# Changing a minibinder against ATP synthase subunit delta

The target was bacterial ATP synthase subunit delta.

Target sequence: MADLTTLARPYARAAFEYARERNALPPWRNFLLHLSELVALAPVRDLITSPAVKRAERAELLGELASEHPPSGGANLLRLMAENDRLQVLPALAAEFMRLAAMAETTAKVVIETAVPLEKAHSERLIEALSRRLDCKIEAHFEVVPEIIGGVVIRADDHVIDGSIATRLRRLARAMVA

Starting minibinder: MPSSRSPKEEKERLLKVYEKLMRFYRKEIAKKRKEGKKPGNEEDIAINEAFLAAAEAEYAEILKL

Backbone model:
């Protein structure tokens, strides 16, 4: 039996990526917050588990209750979750979405060491690749370290880094050296 | 996240949510009665009536706040 946080993660990541690609994080944040508040109400929990209410109707009503104008894709998310009997994970989904959104607003400071200066275009591509892999903005400081035998050394220069971000950064750095 | 709503605003929000729920259940009950003798309709009506009654009772309590 999986806990609600584990079940919510795929939905939260999908909603987050969809919202970020469309620059719609604020309306999605509000939508999911309202859904989370609704599911905390006993009559709403009764609705989403009722054998007397079709799954599609549960999704439709929740969307209407949460917002007069749900964000693009919001109704589709609710329909998908209802079909899979996952509406009860909405509070955990909202919490995970908020965590992902907060991380996206976080800037990770990194130091990038190379044996010779990188061309500007390569530096920009590296920063964008790091940003995509780490799900955050990158503030990079480049240092030339002639003693490096080929490749690039990337290290965190920030005391406030999520452990999973630090792990992915180290993995990415190793892949680039190889 | 800090609440962005005053107690009055929260009360008004809850009243609107319960009003929509009550309307939904009333509509479902009416629809099932109009369909007549389908298997499961009587059970669905009974469930929806119980949920409607609970929502109406809570709505009345919220009005008093």
């Amino acid at each position: 039996m999986a806990d609600l946080t584990t079940l919510a993660r795929p939905y939260a990541r999908a909603a987050f990526e969809y919202a970020r690609e469309r620059n719609a994080l604020p309306p999605w944040r509000n939508f999911l917050l309202h859904l989370s508040e609704l599911v905390a109400l006993a009559p709403v929990r009764d609705l989403i588990t009722s054998p007397a209410v079709k799954r599609a109707e549960r999704a439709e009503l929740l969307g209407e209750l949460a917002s007069e104008h749900p964000p693009s894709g919001g109704a589709n998310l609710l329909r998908l979750m209802a079909e899979n009997d996952r509406l009860q994970v909405l509070p955990a989904l909202a919490a995970e979405f908020m965590r992902l959104a907060a991380m996206a607003e976080t800037t990770a400071k990194v130091v990038i060491e190379t044996a010779v200066p990188l061309e500007k275009a390569h530096s920009e591509r590296l920063i964008e690749a790091l940003s995509r892999r780490l799900d955050c903005k990158i503030e990079a400081h480049f240092e030339v370290v002639p003693e490096i035998i080929g490749g690039v050394v990337i290290r965190a220069d920030d005391h406030v880094i999520d452990g999973s971000i630090a792990t992915r950064l180290r993995r990415l750095a190793r892949a680039m050296v190889a | 996240m800090p609440s962005s709503r005053s107690p009055k605003e929260e009360k008004e929000r809850l009243l609107k949510v319960y009003e929509k729920l009550m309307r939904f259940y009333r509509k479902e009950i009416a629809k099932k009665r109009k369909e007549g003798k389908k298997p499961g309709n009587e059970e669905d009506i009974a469930i929806n009536e119980a949920f409607l009654a609970a929502a109406e009772a809570e709505y009345a309590e919220i009005l008093k706040l």

All the structures and outcomes here were computed, and none was measured in an experiment.

## Phenylalanine in place of Asp44

We began with phenylalanine in place of Asp44, a residue in the binder's second helix that rested against the target's Ala52. Predicted affinity was lower, and the mutant could not be placed reliably. Perhaps the ring was too bulky beside that target loop.

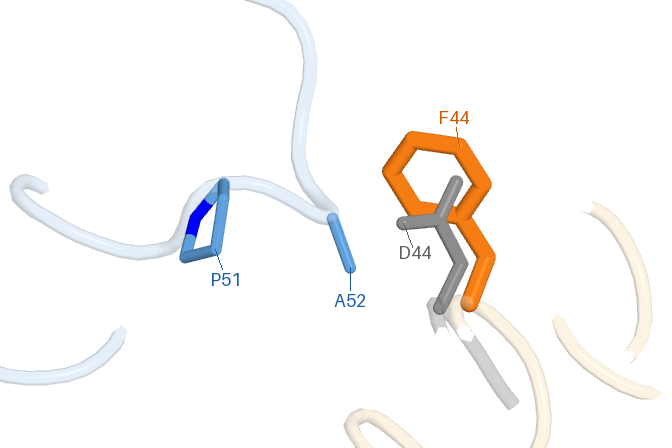
Phenylalanine in place of Asp44 near Pro51 and Ala52, with the old side chain gray, the new one orange and target residues blue. Here and below, any dashes link polar atoms that lie close in one sampled model; the text goes by what most predictions agree on, which may be fewer bonds.

## Isoleucine at 21, threonine at 24, leucine at 51

Next came isoleucine in place of Leu21, threonine in place of Phe24 and leucine in place of Phe51. In the first helix, Leu21 had touched the target's Pro43 and Leu65, while Phe24 spanned its Leu47, Val53, Glu57 and Leu61. Phe51, in the second, met target Asp46 and Ser50.

This was a poorer predicted binder. Ile21 traded target Leu65 for Val44 and Leu47, Thr24 kept only Leu47 and Leu61, and Leu51 just grazed Ser50. Losing both rings probably left less surface buried.

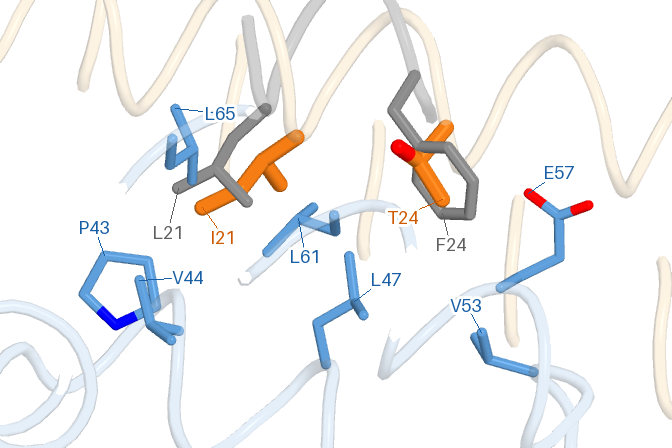
Isoleucine at 21 and threonine at 24, with target Pro43, Leu47 and Leu61.

## Glutamine at 17, lysine at 28, glutamine at 48

We tried glutamine in place of Val17, lysine in place of Glu28 and glutamine in place of Asn48. Val17 lay against the target's Leu38, Glu28 sat near its similarly charged Glu57, and Asn48 skimmed its loop around Ala52.

The mutant was far less likely to bind, by the model, and had no dependable pose. A polar amide beside the target's leucine is one suspect among the three.

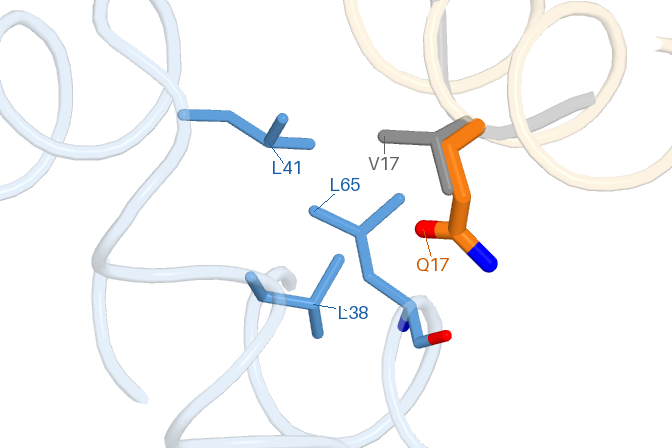
Glutamine at 17, overlaid on the earlier pose, with target Leu38, Leu41 and Leu65.

## Methionine at 3, tryptophan at 13

This mutant had methionine in place of Ser3, a tail residue with no steady partner, and tryptophan in place of Arg13, which brushed the target's Glu37 and Leu38 from the first helix.

The modelled interface improved, and this became the working design. Met3 reached target Leu33 and His34, while Trp13 covered Glu37, Leu38 and Leu41. Either could have helped by burying more hydrophobic surface.

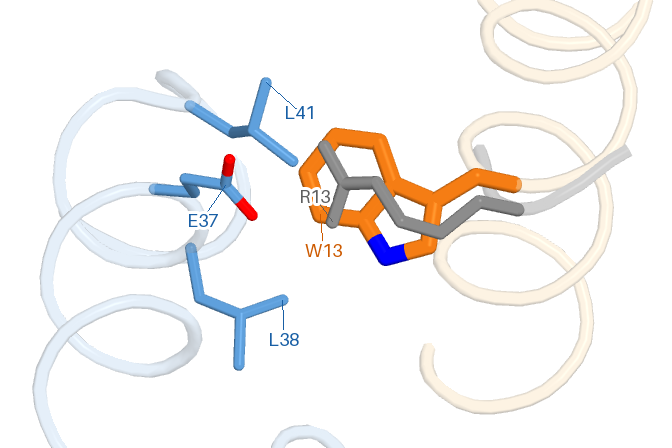
Tryptophan at 13, with target Glu37, Leu38 and Leu41.

## Arginine in place of Glu19

Glu19, in the first helix, had no lasting target contact. With arginine in its place, predicted affinity was about the same, and we kept the working design. The arginine found no partner either, although the binder's Tyr25 now leaned on target Leu47.

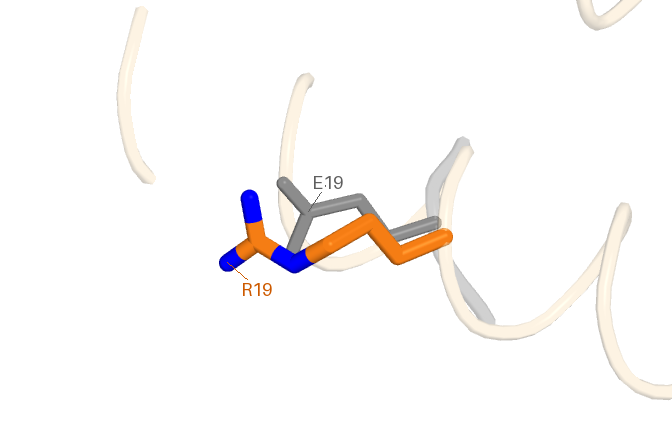
Arginine at 19, with no target residue close enough to draw.

## Serine in place of Asp44

We returned to the residue beside the target's Ala52, with serine in place of Asp44. The mutant was predicted to bind about as well, and was set aside. Serine hardly reached Ala52, suggesting that this contact contributed little.

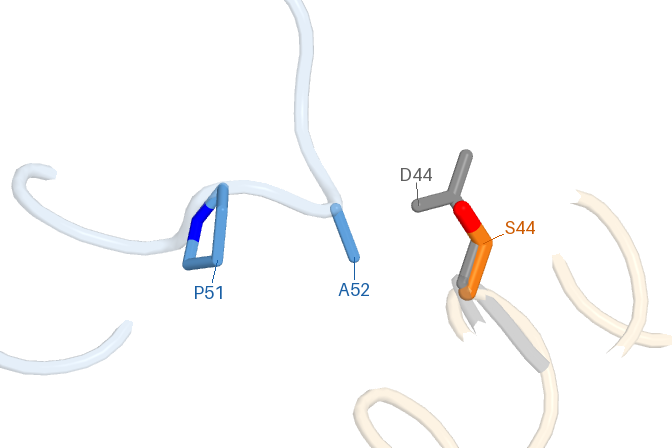
Serine at 44, with target Pro51 and Ala52.

## Tryptophan in place of Ile47

One helical turn along, we put tryptophan in place of Ile47, which also touched the target's Ala52. The modelled interface held level, so isoleucine stayed. The ring reached target Pro51 as well, but extra contact brought no evident gain.

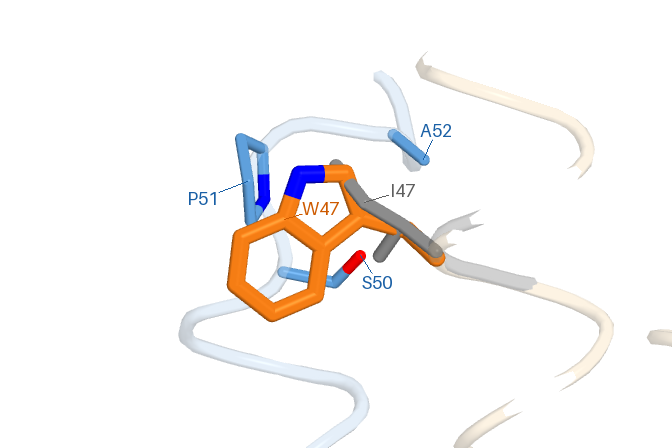
Tryptophan at 47, with target Ser50, Pro51 and Ala52.

## Leucine in place of Ala55

Farther along the second helix came leucine in place of Ala55, which had no steady target contact. This was a better predicted binder, and we carried it forward.

Leu55 reached the target's Pro43, probably covering a nonpolar surface that alanine was too short to touch. The gain came even though the binder's Phe51 lost target Ser50 and its Glu10 approached the like charge of target Glu37.

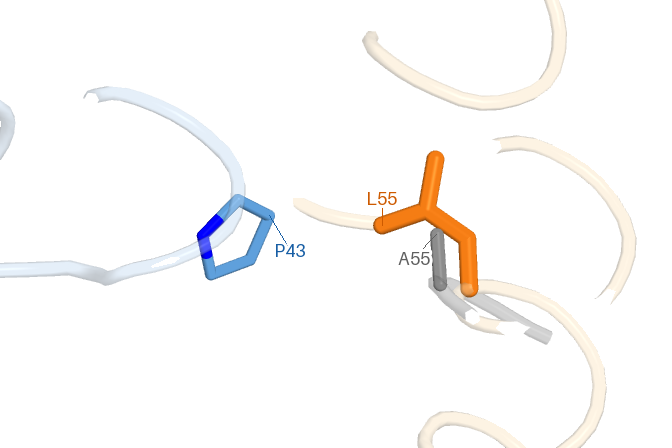
Leucine at 55, with target Pro43.

## Lysine at 5, histidine at 13

We then tried lysine in place of Arg5 and histidine in place of Trp13. Arg5 formed a salt bridge from the tail to the target's Glu37, and Trp13 covered that residue along with Leu38 and Leu41.

Predicted affinity was much lower, and we kept neither change. Neither new side chain held a steady contact. Lysine preserved the charge without the bridge, and histidine was perhaps too small and polar to cover the leucines.

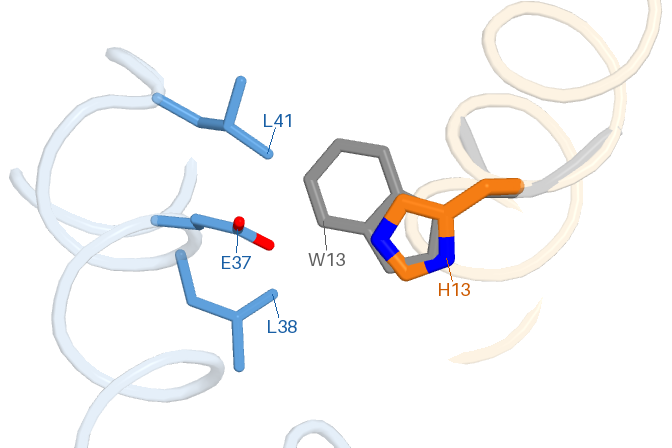
Histidine at 13, with target Glu37, Leu38 and Leu41.

## Isoleucine at 2, tryptophan at 25, lysine at 48

Here we had isoleucine in place of Pro2, tryptophan in place of Tyr25 and lysine in place of Asn48. Pro2 touched the target's His34, Tyr25 grazed its Asp46, Leu47 and Val53, and Asn48 skimmed its Ala52 loop.

The modelled interface deteriorated sharply. Ile2 only brushed target Glu37, Trp25 pressed against Leu47 and Val53, and Lys48 hydrogen-bonded to Ala52's backbone. The binder's Asp44 and Ile47 both lost that alanine, so the larger side chains may have displaced the second helix.

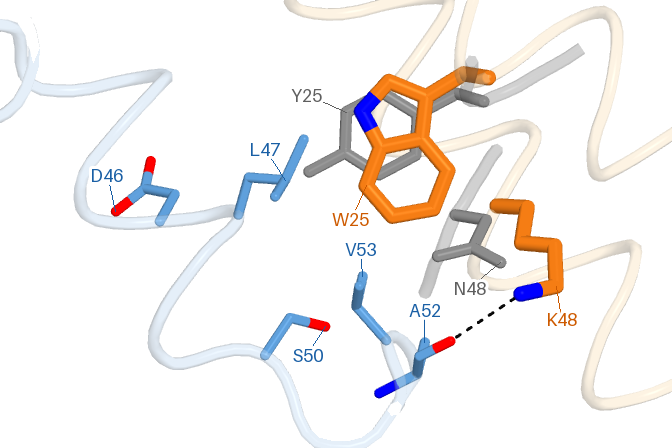
Tryptophan at 25 and lysine at 48, with target Leu47, Ala52 and Val53.

## Phenylalanine at 14 and 21, glutamine at 28

In the first helix, we put phenylalanine in place of both Leu14 and Leu21, and glutamine in place of Glu28. The leucines touched the target's Leu41 and Pro43, respectively, and Glu28 faced its Glu57.

This was a far poorer predicted binder. Yet Phe14 kept target Leu41, Phe21 added Val44, Leu47, Leu61 and Leu65, and Gln28 hydrogen-bonded to Glu57. These contacts did not explain the loss.

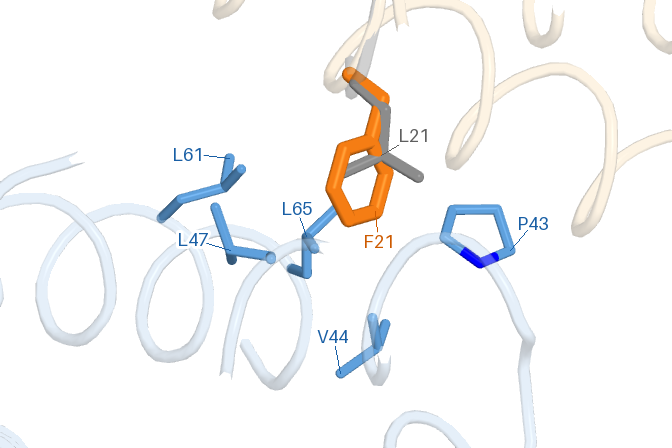
Phenylalanine at 21, with target Pro43, Val44, Leu47, Leu61 and Leu65.

## Tyrosine at 21, leucine at 24, tryptophan at 25

Next were tyrosine in place of Leu21, leucine in place of Phe24 and tryptophan in place of Tyr25. The originals met the target's Pro43, the patch around its Leu47 and Leu61, and that patch's edge, respectively.

The mutant was predicted to bind much worse, with no trustworthy placement. Redistributing bulk may have spoiled the fit, even with largely hydrophobic side chains.

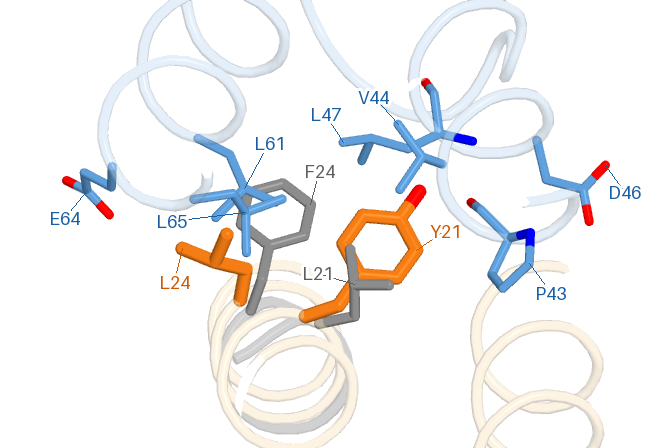
Tyrosine at 21 and leucine at 24, overlaid on the earlier pose, with target Pro43, Leu47 and Leu61.

## Lysine in place of Arg23

We tested lysine in place of Arg23, a first-helix residue without a steady target partner. Predicted affinity hardly moved, and arginine stayed. Lysine made no lasting contact either, as might be expected away from the interface.

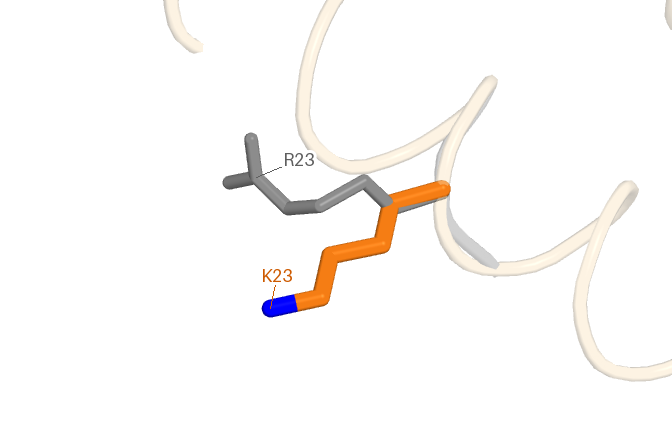
Lysine at 23, with no target residue close enough to draw.

## Alanine at 21, glutamate at 24, aspartate at 25

This mutant carried alanine in place of Leu21, glutamate in place of Phe24 and aspartate in place of Tyr25. Together, the originals faced the target surface running from Pro43 across Leu47 to Leu61.

By the model, it was far less likely to bind. It took a different pose, where both acids formed salt bridges with the target's Arg168 and Ala21 made a backbone hydrogen bond to it. Removing the hydrophobic side chains probably cost the binder its original site.

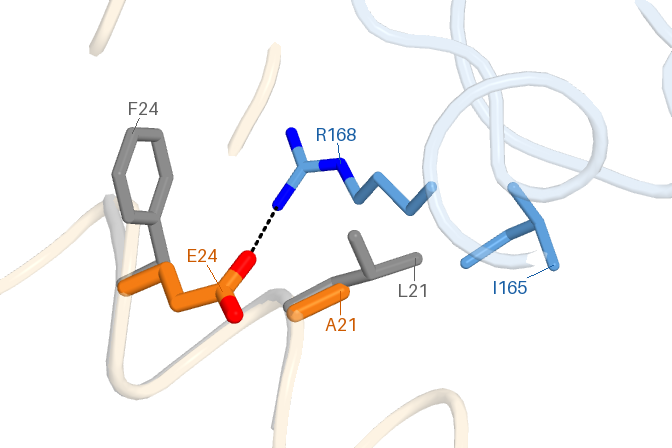
Alanine at 21 and glutamate at 24, with the old binder overlaid on the mutant's pose near target Ile165 and Arg168.

## Glycine at 5, leucine at 18, glutamine at 55

We tried glycine in place of Arg5, leucine in place of Tyr18 and glutamine in place of Leu55. Arg5 paired with the target's Glu37, and the other two touched its Pro43.

Predicted affinity fell steeply. The salt bridge vanished, while Leu18 and Gln55 still reached the proline. The missing bridge, a poorer nonpolar cover for Pro43, or both could have been responsible.

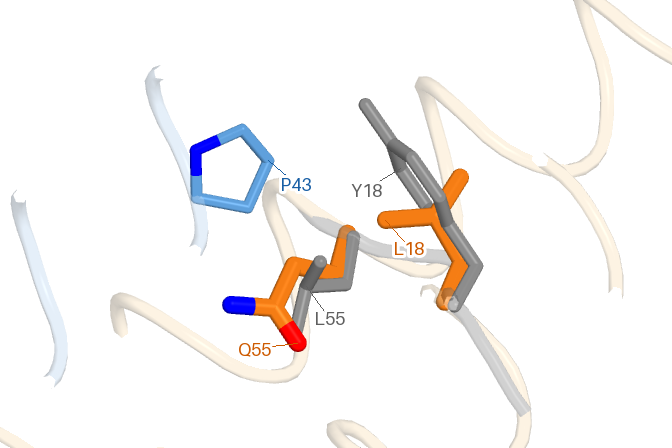
Leucine at 18 and glutamine at 55, with target Pro43.

## Leucine at 2, isoleucine at 17, histidine at 47

Then came leucine in place of Pro2, isoleucine in place of Val17 and histidine in place of Ile47. The originals touched the target's His34, Leu38 and Ala52, respectively.

The mutant was predicted to bind better and became the working design. Leu2 had no steady partner, His47 shifted to target Pro51, and Ile17 spanned Leu38 and Leu65, while the binder's Trp13 lost Leu38. Isoleucine's extra carbon may have filled space between the leucines, though that change was never tested alone.

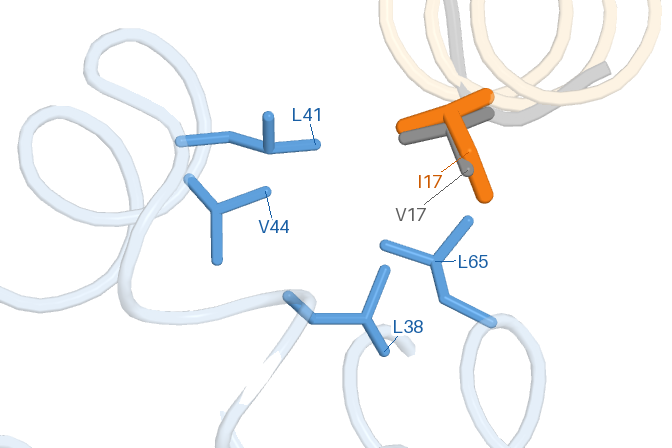
Isoleucine at 17, with target Leu38, Leu41, Val44 and Leu65.

## Asparagine in place of Met1

At the tail's tip, we put asparagine in place of Met1, which had no stable contact. The modelled interface was essentially unchanged, and methionine stayed. Asparagine likewise engaged nothing steadily.

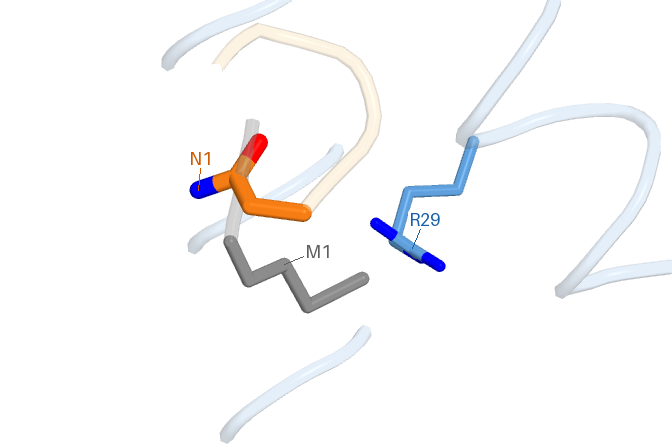
Asparagine at 1, with target Arg29.

## What this target wants from a binder

The best design combined Leu2, Met3, Trp13, Ile17, His47 and Leu55. It was a far better predicted binder than the start, with a confidently modelled interface.

Final sequence: MLMSRSPKEEKEWLLKIYEKLMRFYRKEIAKKRKEGKKPGNEEDIAHNEAFLAALEAEYAEILKL

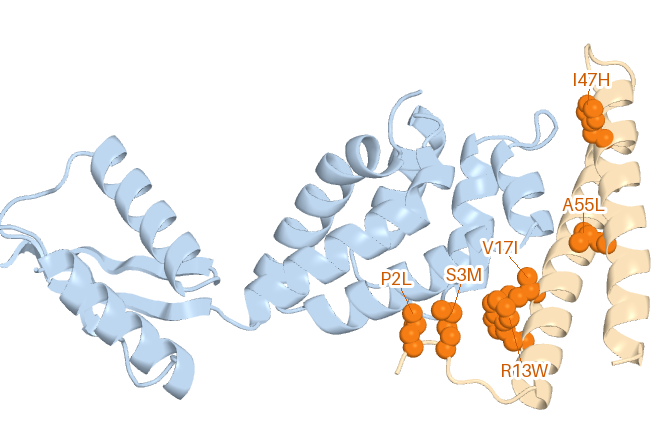
The final complex, with the target pale blue, the binder pale orange and side chains that differ from the start as orange spheres.

The predictions favored a hydrophobic stripe along the binder's first helix: Trp13 and Leu14 over target Leu41, Ile17 between target Leu38 and Leu65, and Phe24 across target Leu47, Val53 and Leu61. Binder Tyr18, Leu21 and Leu55 gathered around target Pro43, and Leu55 was the only gain traced to a single change. Salt bridges flanked this stripe, from binder Arg5 to target Glu37 and from binder Lys31 to target Glu57, although the latter was never varied.

The model tolerated the changes tried at binder positions 1, 19, 23 and 47, and serine at 44. It disfavored phenylalanine at 44, and every mutant that replaced Arg5, Leu21, Phe24, Tyr25, Glu28 or Asn48, though those changes always came in groups. Overall, the predictions favored keeping the central fit and extending nonpolar contact around it, while avoiding polar side chains in the stripe and added bulk at its center.